Researcher: The target is a bacterial polymerase nucleotidyl transferase domain-containing protein.

Target sequence: MSPTPQLPVSTKGDLVALLSVNEPSLRGLGVQRLGLFGSFRRDQPTSESDVDLYVEFAPGQATFDHFMDLSFFCEALFGRRVEIVTPNSLSPHLGPHILRDLEYVLG

Starting binder: MSEEELRRLRRRLNKRKLKKFLKIMKRQANRRGLSEETLKKMEELIKEVEEILESGKLELDEEVYEYFFELFQKILGSNR

Folding the sequences together gives this model.
């Protein structure tokens, strides 16, 4: 079931609820674990905030199509731009900052 | 629709998806506070990929997409 465009999500609680309701779809796109970081993790988003997701794909599932389909799915679901960060895209310098801020919400 | 028309449509859809991916990569690079050097490398690579796509000389199949996907992820992950 494809998500229907929604009013932009405005709180951490609503974001987490949308992820929870849509867990089967996220798993079908290859997601193993999913975490929040950034302003939504801190429950301090503005009208301009992107949704920052840290996504660990299941083995063999970190494909171009899954990354893109997950990006499209989440943007439609949240009504906001989504940044998806994977383990392979974390720099050794900046990665620890993201991981310290990270809250897993699926997985 | 003929098989040739289906191939042209499939190539157009694949090209569109890769162009969207490139926009996402540029957005991620701008948000991560990458060095000017890494940002310039990303922009140059994006331009080269767009030129290849517009040339029509490269068949857009799954191996091409995975190559670019992994390359951009590696560049983002290599910033020091």
């Amino acid at each position: 079931m494809s998500p229907t465009p929604q009013l932009p999500v405005s709180t951490k609680g609503d974001l987490v609820a949308l992820l929870s309701v849509n867990e089967p779809s996220l798993r079908g796109l290859g997601v193993q674990r999913l975490g929040l970081f950034g302003s939504f993790r801190r429950d301090q988003p503005t009208s301009e905030s992107d949704v920052d997701l840290y996504v660990e794909f299941a083995p063999g599932q970190a494909t171009f199509d899954h990354f893109m389909d997950l990006s499209f799915f989440c943007e439609a679901l949240f009504g906001r731009r989504v940044e998806i960060v994977t383990p392979n895209s974390l720099s050794p310098h900046l990665g620890p900052h993201i991981l310290r801020d990270l809250e897993y919400v699926l997985g | 629709m003929s098989e040739e028309e289906l191939r042209r449509l499939r190539r157009r859809l694949n090209k569109r998806k890769l162009k969207k991916f490139l926009k996402i990569m540029k957005r991620q690079a701008n948000r991560r506070g990458l060095s000017e050097e890494t940002l310039k490398k990303m922009e140059e690579l994006i331009k080269e990929v767009e030129e290849i796509l517009e040339s029509g000389k490269l068949e857009l199949d799954e191996e091409v997409y995975e190559y670019f996907f992994e390359l951009f992820q590696k560049i983002l992950g290599s910033n020091r």

Modeller: All structures and outcomes here come from prediction, not from measurement.

Researcher: The first trial is G77->D, in the binder's third helix. What happens?

Modeller: It underperforms the starting design in silico by a large margin. Glycine only grazes the target's stretch from N88 to P92, and with aspartate the model finds no reliable placement for the binder. A charged group may be hard to accommodate so near that backbone.

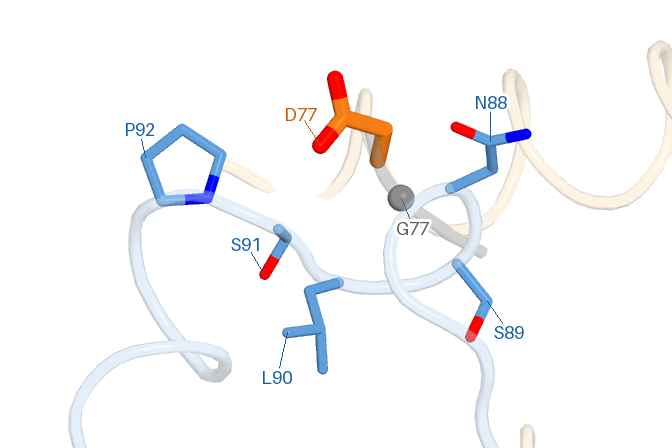
Binder swap G77->D beside target N88 to P92, with the old side chain in gray, the new in orange and target residues in blue. Throughout, dashed lines are the polar contacts of just the one model drawn; only those that persist from model to model count as bonds in the text.

Researcher: And the uncharged counterpart, G77->N?

Modeller: The model rates it less likely to bind. Asparagine rests against target S89 and L90 and hydrogen bonds to the backbone of L90 and S91, but binder L76 loses contact with S89. Making room for it may displace its neighbor.

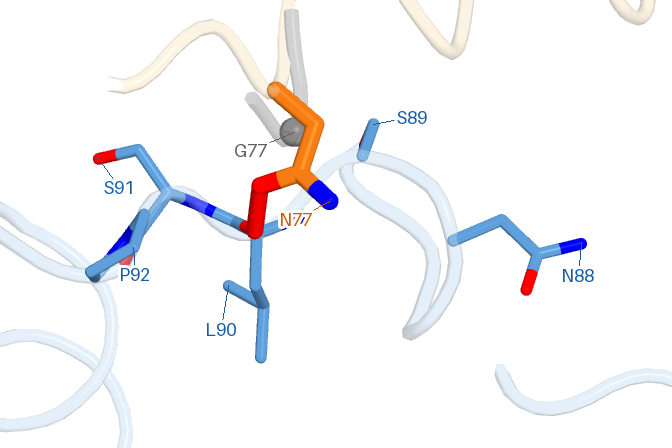
Binder swap G77->N with target N88 to P92.

Researcher: What about G77->A?

Modeller: That outperforms the start in silico and becomes the baseline. Alanine sits against target S89, and binder N79 gains contact with target P92. A methyl group probably fills the space without crowding it, and alanine generally suits a helix better than glycine.

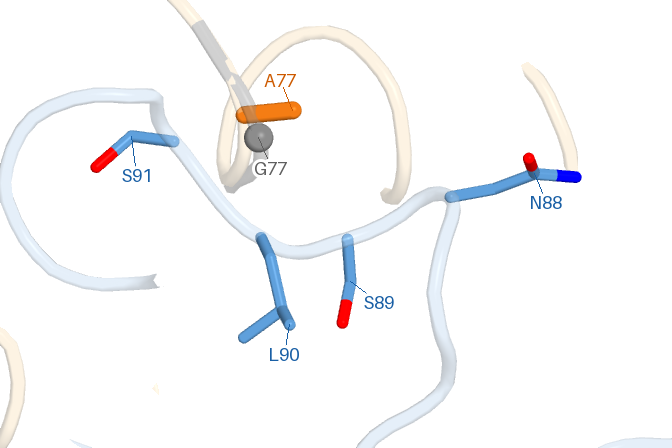
Binder swap G77->A with target N88 to S91.

Researcher: How does Y65->F do, in the same helix?

Modeller: It comes out about level in silico, so the baseline stands. Either ring lies against target F64, suggesting the hydroxyl is dispensable. Elsewhere, binder I24 gains target F67, while binder K17 loses its salt bridge to target D69 and its contact with F72.

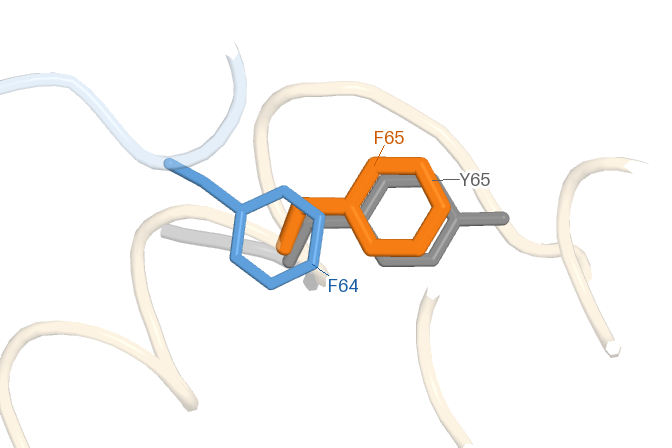
Binder swap Y65->F with target F64.

Researcher: What comes of pairing R31->K in the first helix with E66->N in the third?

Modeller: The pair is more likely to bind, by the model, and both swaps enter the baseline. Lysine keeps arginine's salt bridges to target D50 and D52 but drops the one to E83. Asparagine keeps glutamate's contact with target T63 and its hydrogen bond to the F64 backbone, though it no longer nestles against F64.

Binder I24 also gains target F67, while binder R27 loses a hydrogen bond to the target's V82 backbone and binder Q28 stops leaning on target E83. Removing a negative charge near target D65 could help, but neither swap can be credited separately.

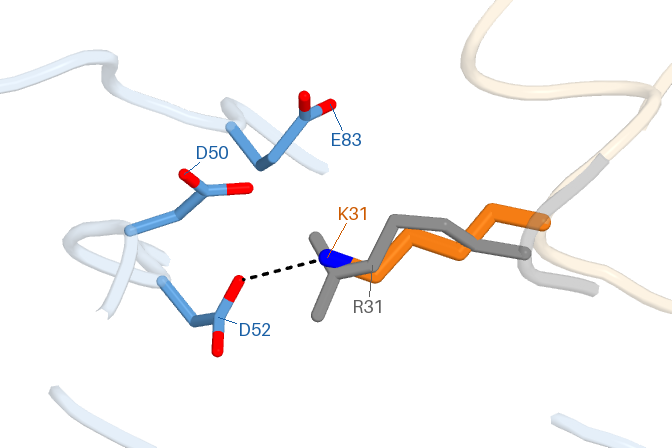
Binder swap R31->K with target D50, D52 and E83.

Researcher: Back at position 77, what does A77->V do?

Modeller: Valine underperforms the baseline in silico, so alanine stays. It touches target L90 as well as S89, but I infer that its branched side chain is too bulky here, or less comfortable in the helix.

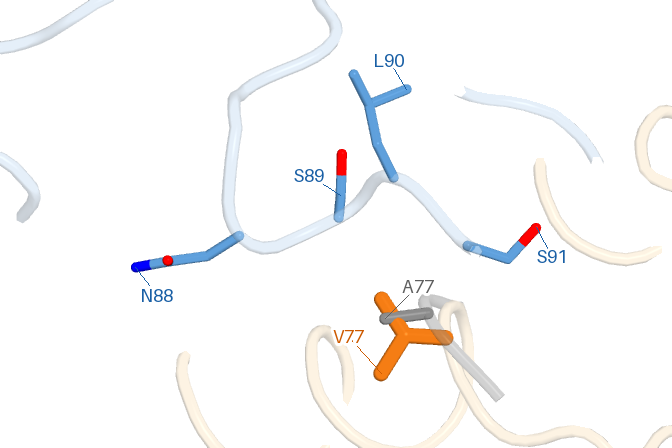
Binder swap A77->V with target N88 to S91.

Researcher: And Q28->K, in the first helix?

Modeller: By the model, it is less likely to bind. Glutamine's hydrogen bond to the target's I84 backbone gives way to a salt bridge with E83. Binder K31 also pairs with E83 and leaves target D52, while binder I24 and M25 both lose target F67. The new charge pairs apparently fail to repay those losses.

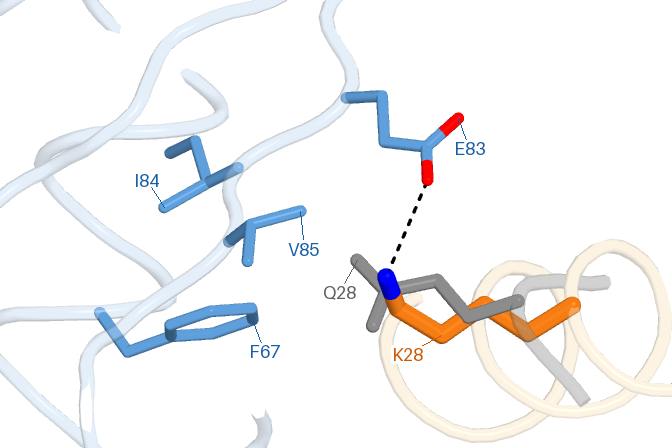
Binder swap Q28->K with target F67, E83, I84 and V85.

Researcher: Suppose Q28->M comes together with K31->R?

Modeller: Predicted binding is about unchanged, and neither is kept. Methionine lies against target E83 and gives up the I84 hydrogen bond. Arginine retains target D50 and D52 and adds a salt bridge to E83. Binder R27 and R32 gain salt bridges to target D50 and D52 respectively, and R32 reaches target F37. However, binder I24 and M25 lose target F67, and binder K17 loses target M68. The gains and losses may cancel.

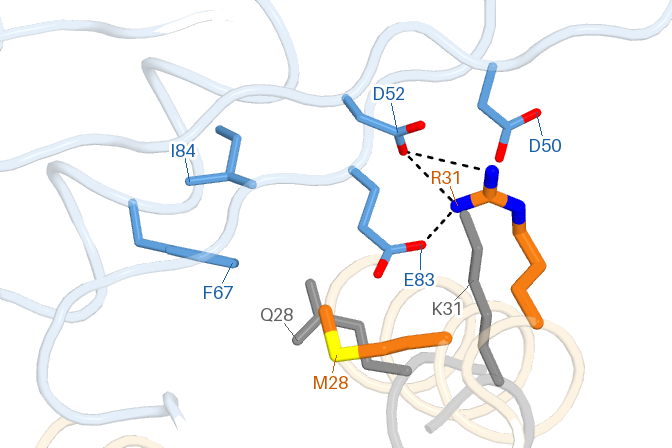
Binder swaps K31->R and Q28->M with target D50, D52, F67, E83 and I84.

Researcher: What about L6->K, near the start of the binder?

Modeller: The model sees no real difference, and leucine stays. Neither residue makes lasting contact with the target, which probably explains why such a change in chemistry is tolerated.

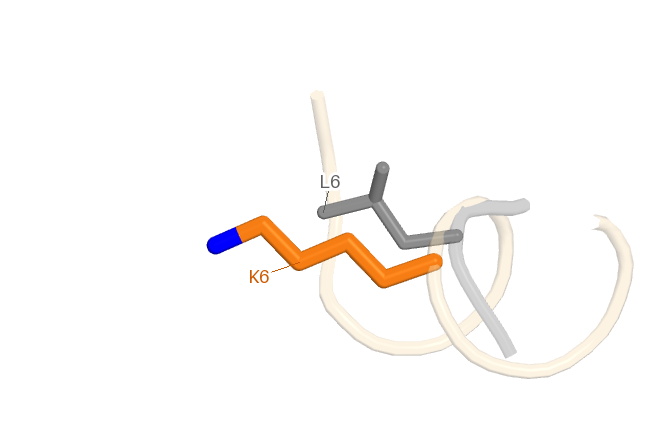
Binder swap L6->K, with no target residue near enough to draw.

Researcher: How does K17->N fare alongside A77->V?

Modeller: It underperforms heavily in silico, with no dependable bound arrangement. In the baseline, K17 in the first helix lies along target F64, M68 and F72 and forms salt bridges with D65 and D69, while A77 meets target S89. Valine alone was a smaller setback, so asparagine probably adds to the damage, lacking both lysine's reach and its charge.

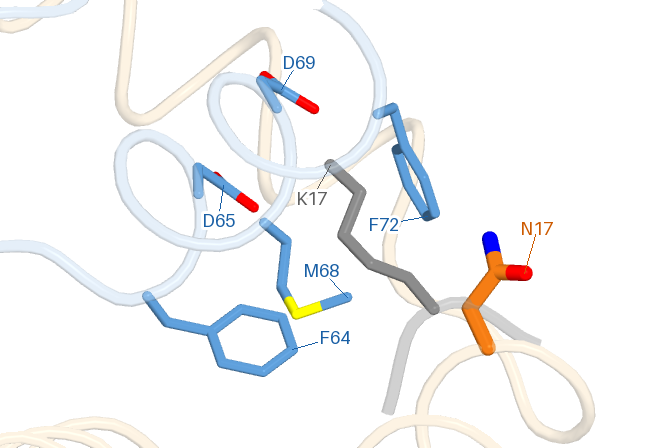
Binder swap K17->N, laid onto the earlier design's pose, with target F64, D65, M68, D69 and F72.

Researcher: And shortening glutamine with Q28->N?

Modeller: That is less likely to bind than the baseline, by the model. Asparagine touches target E83 but misses the I84 hydrogen bond. Binder K31 takes over a salt bridge to E83 from binder R27, which regains the target's V82 backbone. Binder I24 and M25 again lose target F67. Glutamine may hold this helix in a better position, although methionine was tolerated when paired with K31->R.

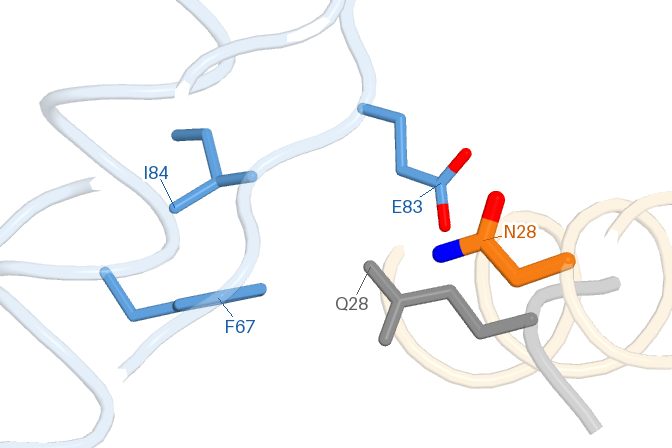
Binder swap Q28->N with target F67, E83 and I84.

Researcher: What does Y67->Q do in the third helix?

Modeller: It ties with the baseline in silico and is not adopted. Neither tyrosine nor glutamine engages the target consistently, so the interface seems not to need this ring.

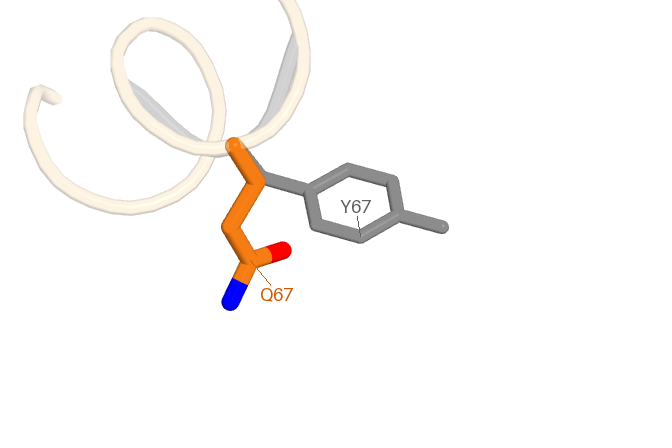
Binder swap Y67->Q, with no target residue within drawing range.

Researcher: Next is K20->Q in the first helix, with A77->D.

Modeller: The model makes this far less likely to bind and cannot place the binder with confidence. In the baseline, K20 lies across target M68 and F72, and A77 against target S89. Aspartate at 77 caused a similar collapse in the starting design, so it may be enough to explain this one. The effect of K20->Q itself remains unknown.

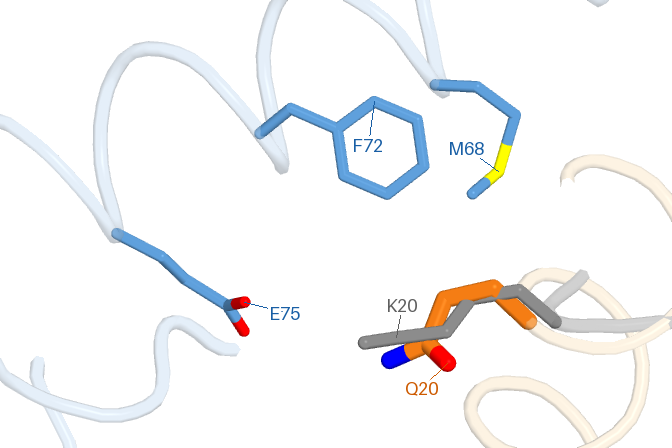
Binder swap K20->Q with target M68, F72 and E75.

Researcher: What if Y65->F and Y67->Q are combined?

Modeller: Together they match the baseline in silico, as each did separately, and neither is carried forward. Phenylalanine preserves tyrosine's contact with target F64, and binder position 67 still has no regular partner on the target.

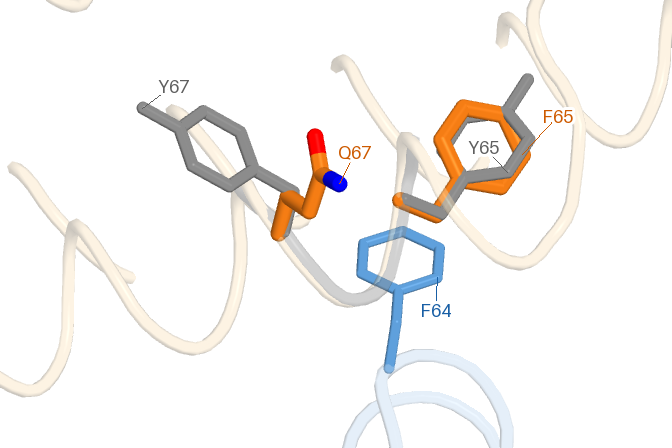
Binder swaps Y65->F and Y67->Q with target F64.

Researcher: And R12->A, in the first helix?

Modeller: The design is about as likely to bind as before, by the model, and arginine stays. Neither side chain holds a contact with the target, so this positive charge appears to contribute little.

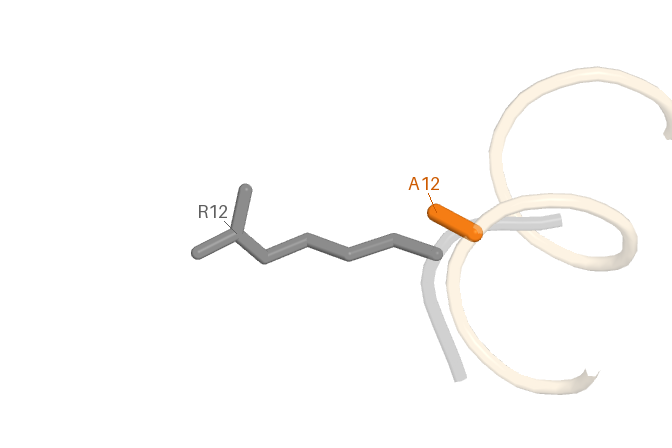
Binder swap R12->A, with no target residue close enough to show.

Researcher: What about G33->K, in the loop after that helix?

Modeller: It outperforms the baseline in silico and is kept. Neither glycine nor lysine has a stable target contact, so direct contacts don't explain the gain. Elsewhere, binder R16 reaches target F72 as binder K17 leaves it, binder Q73 gains target N88, and binder M25 loses target F67. Binder Q28 moves its hydrogen bond from the target's I84 backbone to E83. A changed loop shape or extra positive charge near the acidic patch might be responsible.

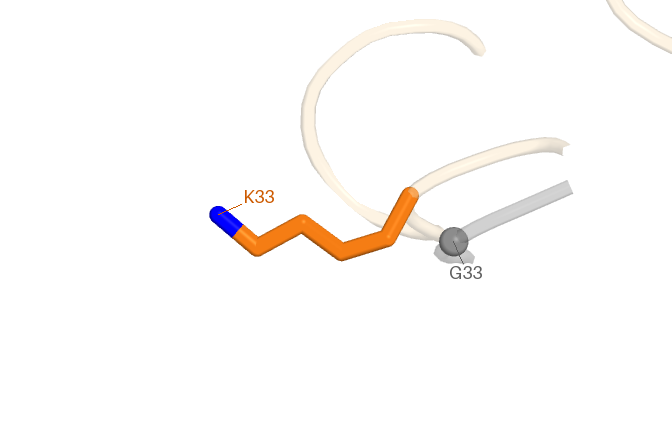
Binder swap G33->K, with no target residue near enough to appear.

Researcher: Which design is best overall?

Modeller: The one carrying R31->K, G33->K, E66->N and G77->A. It far outperforms the start in silico, with a confidently predicted interface.

Final binder: MSEEELRRLRRRLNKRKLKKFLKIMKRQANKRKLSEETLKKMEELIKEVEEILESGKLELDEEVYNYFFELFQKILASNR

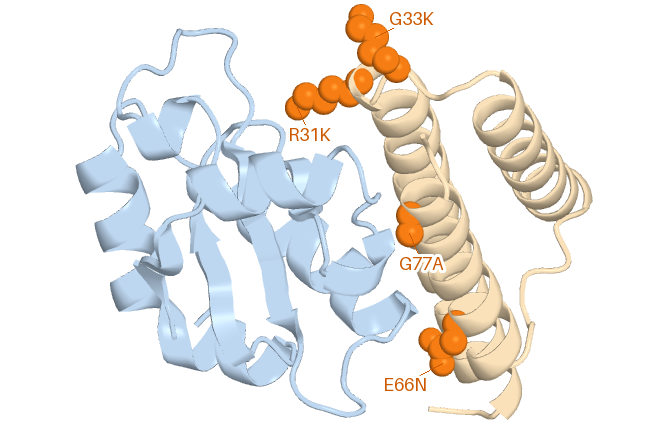
The final complex, with the target in pale blue, the binder in pale orange and side chains that differ from the start as orange spheres.

Researcher: So what does this target want from a binder?

Modeller: The predictions favor nonpolar cover for target F64, F67 and M68. Binder L18, F21, I24 and F69 supply it, though none was varied, along with position 65, where either tyrosine or phenylalanine serves. Long, positive side chains suit the edges: binder K17 meets target D65 and D69, and binder K20 crosses target M68 and F72 to reach E75.

The target's acidic D50, D52 and E83 are met by binder R27 and K31, with glutamine favored over lysine or asparagine at binder position 28. Binder N66 and Q73 hydrogen bond to the target's F64 backbone and T86 respectively. Around target S89, binder R32 supplies hydrogen bonds and L76 nonpolar contact, while position 77 does best with alanine. Lysine is favored over glycine at binder position 33, and positions 6, 12 and 67 tolerate the swaps tried.

The predictions argue against aspartate, asparagine or valine at binder position 77, and probably against shortening and neutralizing binder K17. They also caution against trusting an added salt bridge or hydrogen bond when it comes at the cost of neighboring contacts.